The target was DNA primase TraC from Halomonadaceae.

Target sequence: MPYDAATTIEAALVDALAARGVAGLAIRADGEVHRFDAPDKRRGNLAGWYVCPTLEVAVFGFWHTGEQQAVTLAGEHDPQAAEQARQAAERARRERLARREQEHAQAAAQARQRWEHGRPPDPGHAYLKAKEVKPYGLRQQGDTLLVPLFFNGALVNLQRIAPDGGKRFLPRARLKDTASLVGRLAGAGRVYLAEGWATAATLHEATGHPVVAAMTANNLATVARTLRQRLPSEVAITVAADNDQNTPGNPGITAAREAAQAIHADLTWPRFPCVGCACSDFNDLARCQQEGGT

Starting binder sequence: MKIEEFLKQIIKHFKKKDIEKNEEFQKVLEKLKEEIAKLLAIYKTLEEVLDEIKELFEEAVEEVDDEEIINLFYKKRPYIIKIAIEAA

In silico complex, binder last:
Amino acid sequence: MPYDAATTIEAALVDALAARGVAGLAIRADGEVHRFDAPDKRRGNLAGWYVCPTLEVAVFGFWHTGEQQAVTLAGEHDPQAAEQARQAAERARRERLARREQEHAQAAAQARQRWEHGRPPDPGHAYLKAKEVKPYGLRQQGDTLLVPLFFNGALVNLQRIAPDGGKRFLPRARLKDTASLVGRLAGAGRVYLAEGWATAATLHEATGHPVVAAMTANNLATVARTLRQRLPSEVAITVAADNDQNTPGNPGITAAREAAQAIHADLTWPRFPCVGCACSDFNDLARCQQEGGT
Amino acid sequence: MKIEEFLKQIIKHFKKKDIEKNEEFQKVLEKLKEEIAKLLAIYKTLEEVLDEIKELFEEAVEEVDDEEIINLFYKKRPYIIKIAIEAA
């Protein structure tokens, strides 16, 4: 044997780590970050890290110093090695995206299972009473309300609302570009777009028009574009912003303005008669007006 | 740029008491750190990484279920993207 050389990324990484005083690691070339003790710190420090994004490239480093070093099978300063690393990275990107799609599919199956076993919501549920709205399009599992999130007509996620008002989505489920609907889009002359479900329910009760809840501020612009593309041009769209009056920069109006501008839609937000209050959305406004009458 | 400096800048920008002790917040930060480390292993230009950083942000946020934590990260998304680009 004239020369023994590393033929796997695991072996190359072991050699590079040994040169830095790190020994005894069982390398997992699985594309995930793995932690290990830096040799210049106390045991259990976990300041070292490595990742093998491909089977031809690894990187390791130390969080406490910011130092990192790349390891390749083709060796350093080789133009063919750089091109091989790029091609391997593109394969790893495709595999990562495929895994994310699989995670979304698994979460969507979970959402559908919970939804299918959901019961009619209790109108006396503490969240519904606190928000003073009817449970439009909801189901219930145990003491948790289920708000359905759709992407391309498919149920892909749920917002789960506890009696205390705590709201949780499904982890590793699709959230981007999802929405929930209050009311019916068919035959509508006007549609509102809001961020939260309770705000959408309030607007539906006040106006009789359907309301789409984008479920996060980040979804407002993309959901707005989808609505404009799918609805006849004569159907009016109004973006109903949260007025985050107590938060610098007013992220609710900022996100809603971007969404309205993207499709040339009308923009509105609540104005509060109360002074120094914590109110921000149209649900708050509706309850505030009921209390402040007289 | 050091990844730990990236995390420190993000934490300071949130300006919330004890946010760094919240488990859901730390889970998103750790995912972002790990995914940016993977990105820095491979790409060398700003144009190559911009869309990847945006995708990594979405993946990191999807790791948690708490709406309040998710919304805090979305509120700061432009800042987080900016300093992640500067780290690349």

All structures and changes in binding described here were predicted, not measured.

The first step was E34F, and the variant looked like a better binder than the starting design in the prediction. In the binder's second helix, the glutamate had only grazed target V33, whereas phenylalanine settled against V33, W49 and W63. This nonpolar patch probably suited an aromatic ring better than a carboxylate, which is costly to remove from water. Although binder K38 and E52 lost salt bridges, the variant became the baseline.

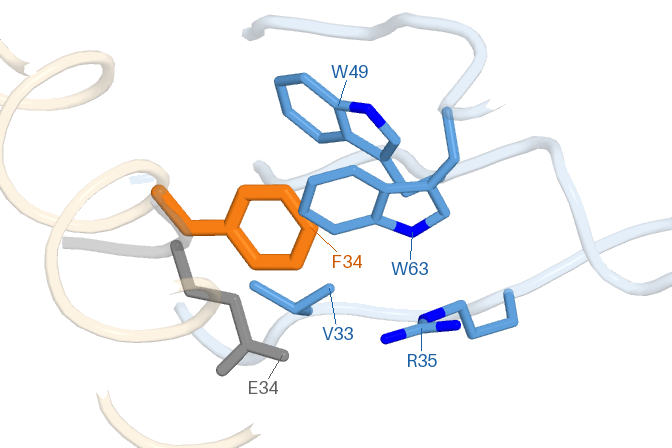
E34F beside target V33, W49 and W63, with the old side chain in gray, the new one in orange and target residues in blue. In every panel, a dashed line is a polar contact in that particular model; the description keeps to bonds found in a majority of the models.

Predicted affinity after the next mutation, K38T, was reduced. The lysine had lain along target V51 and P53 and hydrogen-bonded to the backbone of G31. Threonine kept only the V51 contact, apparently being too short to span the site. K38 was retained.

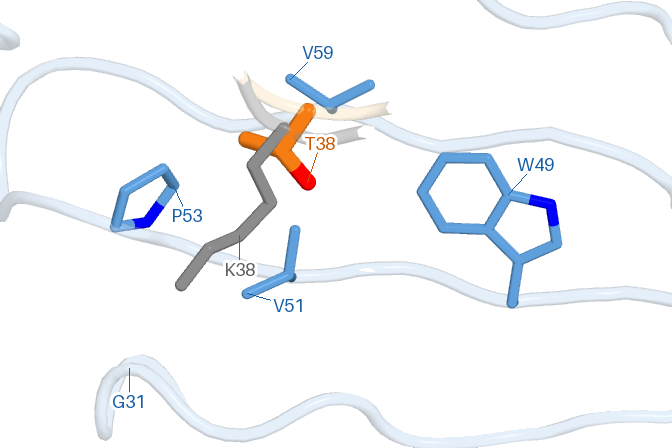
K38T with target G31, V51 and P53.

According to the model, E48Y with E55D probably impaired recognition of the target. In the binder's third helix, E48 had formed a salt bridge with target R86, and E55 with R93 and R96. Tyrosine found no lasting partner, and the shorter aspartate merely brushed target R96 and R100. The loss of charge pairing was a plausible cause, though the mutations' shares could not be separated. Neither was kept.

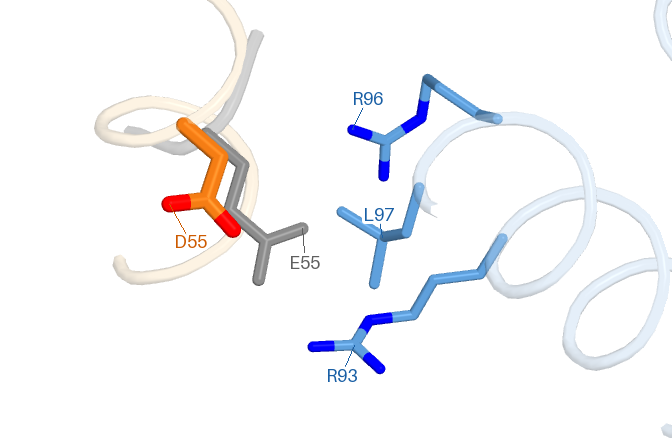
E55D with target R93, R96 and L97.

The verdict on F34L, Y43F and I70F together was far poorer predicted binding. In the baseline, binder F34 had occupied the tryptophan patch, Y43 had rested against target R86 and A89, and I70 against target F169 and L175. The variant could not be placed reliably on the target, so no new contacts were available to explain the loss. The baseline stood.

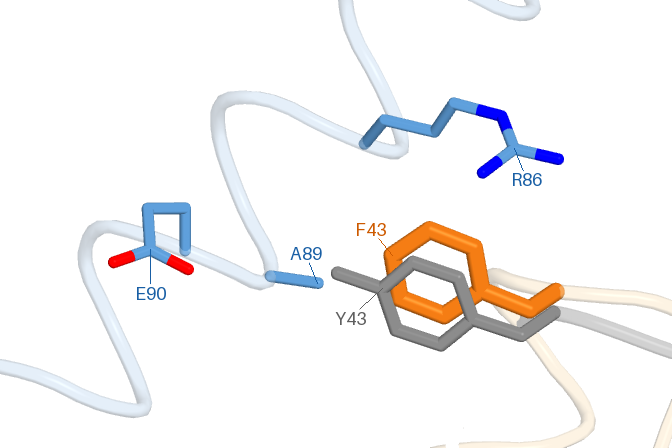
Y43F near target R86, A89 and E90, with the variant superimposed on the earlier design's pose.

A variant carrying E58Y, E62Q and K75R was built next, and was computed to be the weaker binder. Y58 added a hydrogen bond to the backbone of target K176, and R75 extended the lysine's pairing with target D244 to E195 and D242. Q62, however, kept the hydrogen bond to target H104 while losing the salt bridge to R100 and the backbone bond to R172. Binder E55 also abandoned target R93 and R96 for K176. The losses along the third helix may have outweighed the gains, and all three mutations were dropped.

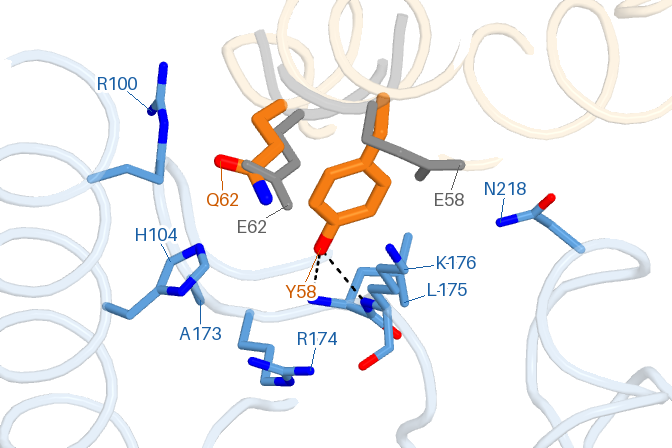
E62Q and E58Y with target R100, H104 and K176.

In the modelled complex, the variant with K44N and D65E bound more favorably than the baseline. Both mutations lay in binder loops. K44 had made no lasting contact, and asparagine only skimmed target R86. E65 preserved the aspartate's salt bridges to target R160 and R168 and its backbone bond to F169, while also reaching P171. The extra methylene may have improved the fit, but neither mutation was tested alone. Both were carried forward.

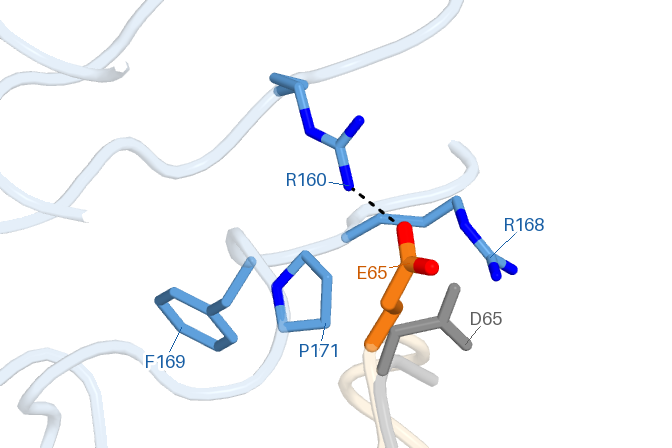
D65E with target R160, R168, F169 and P171.

The variant combining M1S and F34Q looked like a worse binder than this new baseline in the prediction. The binder's first residue had no steady contact before or after. Glutamine at position 34 gave up the ring's contact with target V33 and scarcely reached E32. The binder shifted, and its K38 left target V51. This suggested the loss of a nonpolar anchor, though the step did not isolate it, and the pair was set aside.

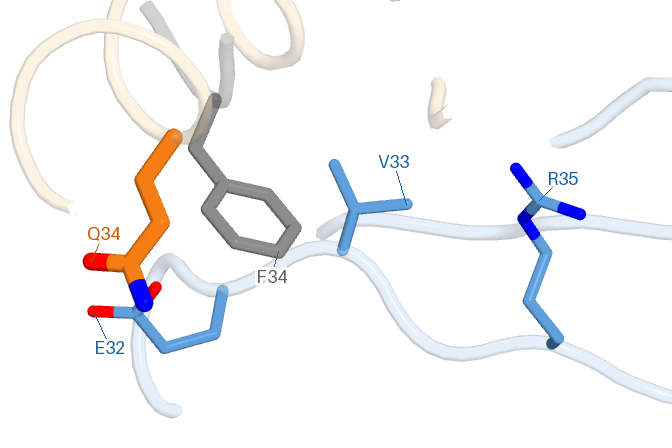
F34Q with target E32, V33 and R35.

Computed affinity after E58D, N71Q and P78N was improved. Binder position 58 stayed at the fringe of the interface, and position 78 had no steady partner in either form. In the fourth helix, however, Q71 reached what the shorter asparagine had not, hydrogen-bonding to target E195 and the M215 backbone and leaning against T216. Salt bridges also formed from binder E30 to target R35 and from binder K75 to target D244. Glutamine's reach offered one explanation, and removing a proline from a helix offered another. All three mutations entered the baseline.

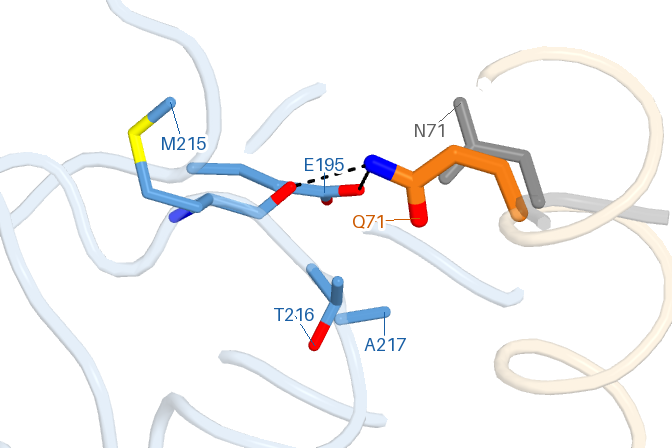
N71Q with target E195, M215 and T216.

By the model's account, K38L probably impaired recognition. Leucine found nonpolar contacts with target P53, V57 and V59, but lost the lysine's contact with V51 and its hydrogen bond to the G31 backbone. Taken with K38T, this suggested that the site favored a long side chain ending in a hydrogen-bond donor. The lysine stayed.

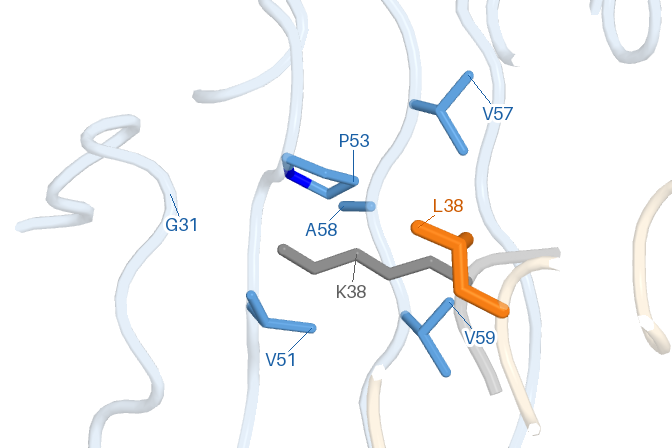
K38L with target G31, V51, P53, V57 and V59.

For M1S alone, the result was poorer predicted binding. The terminal methionine had lightly touched target Q68, while serine lay against W63. Binder E24 lost its salt bridge to target R168, but binder E52 and D58 gained bridges to target R93 and K176, respectively. These contacts did not clearly explain the decline. M1 was retained.

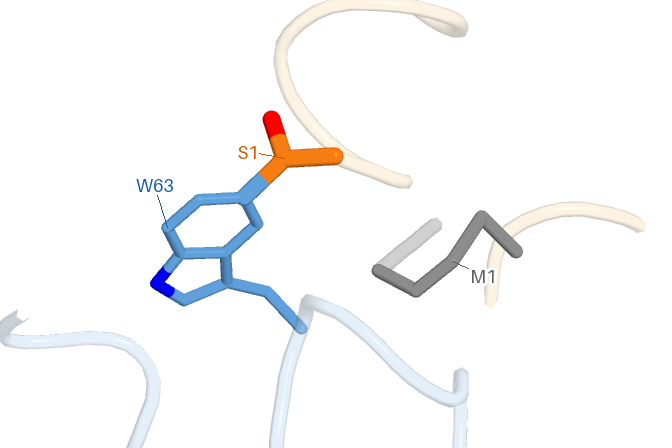
M1S near target W63, with the old binder superimposed on the new pose.

The I11E and K75E variant was built from the same baseline, and was predicted to be neither stronger nor weaker. Position 11, in the binder's first helix, went from no steady contact to a glancing one with target W63. Reversing the charge at position 75 removed the salt bridge to target D244 and the contact with P251. Those interactions seemed dispensable, unless other changes compensated, such as a new hydrogen bond from binder N78 to target N218. The variant was not adopted.

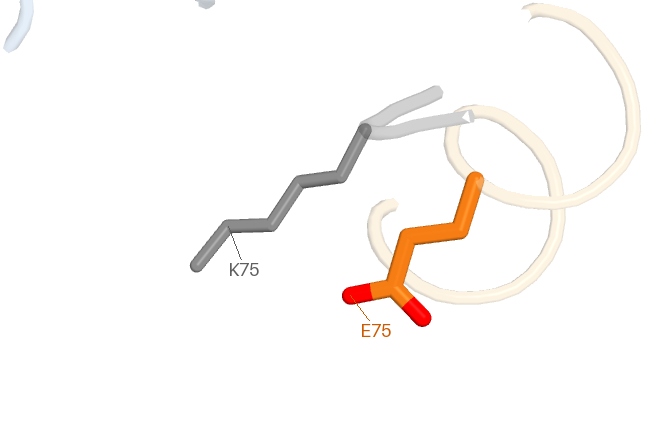
K75E, with the old binder superimposed on the new pose and no target residue near enough to be drawn.

M1S and F34Q were then tried together on the current baseline, and in the modelled complex the variant bound far less favorably. S1 had no steady partner, and Q34 traded the ring's seat on target V33, W49 and W63 for a faint contact with E32. The binder moved, its E30 and K33 left target W63, and E30 lost its salt bridge to target R35. Because M1S alone had cost less against the same baseline, the further loss pointed to F34Q. Both were discarded.

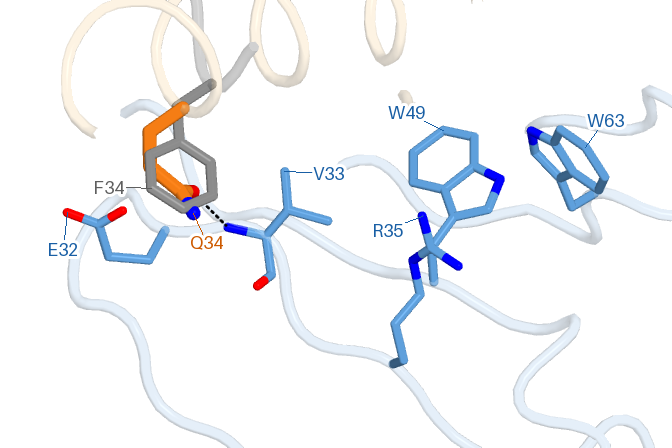
F34Q with target E32, V33, W49 and W63.

The variant with E65W and E67P looked, as predicted, like a far worse binder than the baseline. Tryptophan stayed against target R168 and P171 but forfeited the salt bridges to R160 and R168 and the backbone bond to F169. Proline, at the start of the binder's fourth helix, touched target K167 and R168, yet lost the hydrogen bond to Q159 and both the salt bridge and backbone bond to K167. Neither replacement carries a charge, and proline lacks an amide hydrogen, so together they were probably a poor match for these basic strands. The glutamates remained.

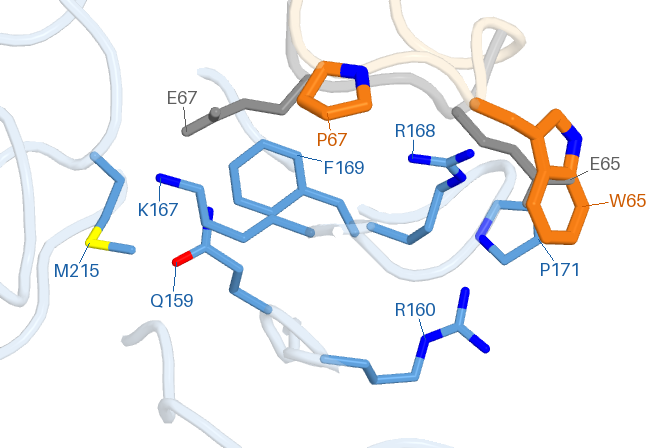
E65W and E67P with target Q159, R160, K167, R168 and F169.

Expected affinity after K33V and I42N was essentially unchanged. Binder position 33 moved from target W63 to W49. I42 had nestled against target V57, R86 and A89, whereas asparagine met A85 and R86 and hydrogen-bonded to the R86 backbone. The binder shifted, bringing its E4 and K8 against target Q68, and such gains may have offset the lost contacts. The baseline was kept.

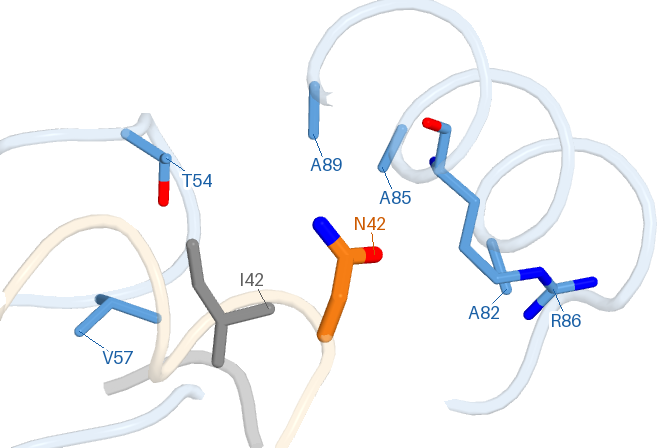
I42N with target V57, A85, R86 and A89.

The model indicated that R77Q probably left recognition intact. The arginine, in the binder's fourth helix, had sat near the like charge of target K176, and glutamine made no steady contact. Any repulsion had apparently been minor, and the mutation was not carried forward.

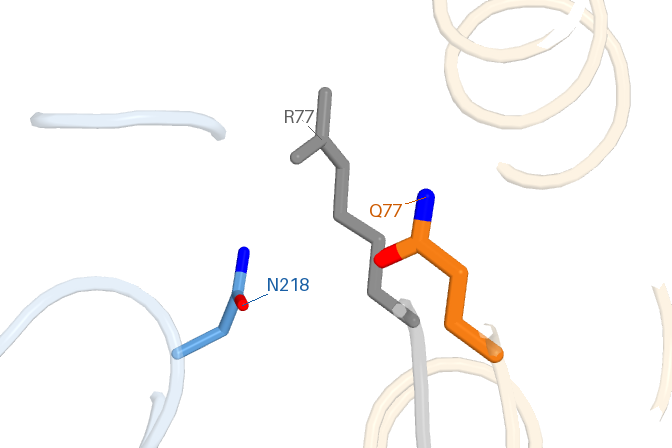
R77Q with target N218.

The best design overall thus carried E34F, K44N, E58D, D65E, N71Q and P78N, and was predicted to bind far better than the starting design.

Final binder sequence: MKIEEFLKQIIKHFKKKDIEKNEEFQKVLEKLKFEIAKLLAIYNTLEEVLDEIKELFDEAVEEVEDEEIIQLFYKKRNYIIKIAIEAA

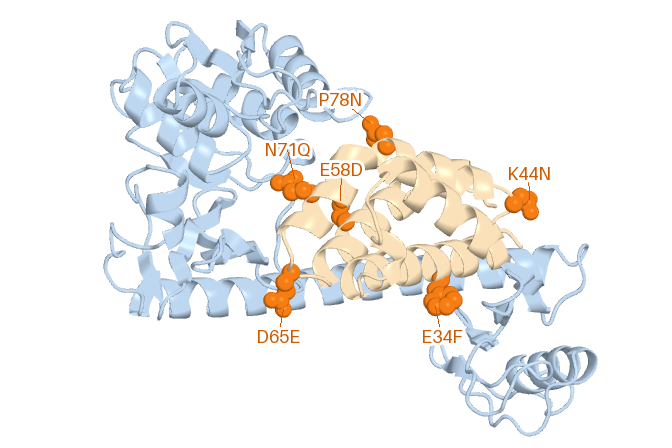
The whole final complex, with the target in pale blue, the binder in pale orange and the side chains that differ from the start as orange spheres.

The predictions favored a binder that combined a nonpolar anchor with a broad acidic surface. The clearest preferences lay in its second helix: phenylalanine at position 34, against target V33, W49 and W63, and lysine at 38, reaching the backbone of target G31. Methionine was also preferred to serine at position 1, for no evident structural reason.

The remaining preferences rested on combined mutations and were less certain. Binder glutamates at 48, 55 and 62 matched the target's helical arginines R86, R93, R96 and R100. Glutamates at 65 and 67 paired with target R160, K167 and R168, supported by backbone hydrogen bonds, and glutamine at 71 had the length to reach target E195 and M215. Binder positions 11, 33, 42, 75 and 77 appeared more tolerant.

The predictions argued against glutamate or glutamine at binder position 34, shorter residues at 38, and the combination of tryptophan at 65 with proline at 67. They also disfavored variants that shortened or neutralized the glutamates paired with target arginines, even when new contacts appeared elsewhere.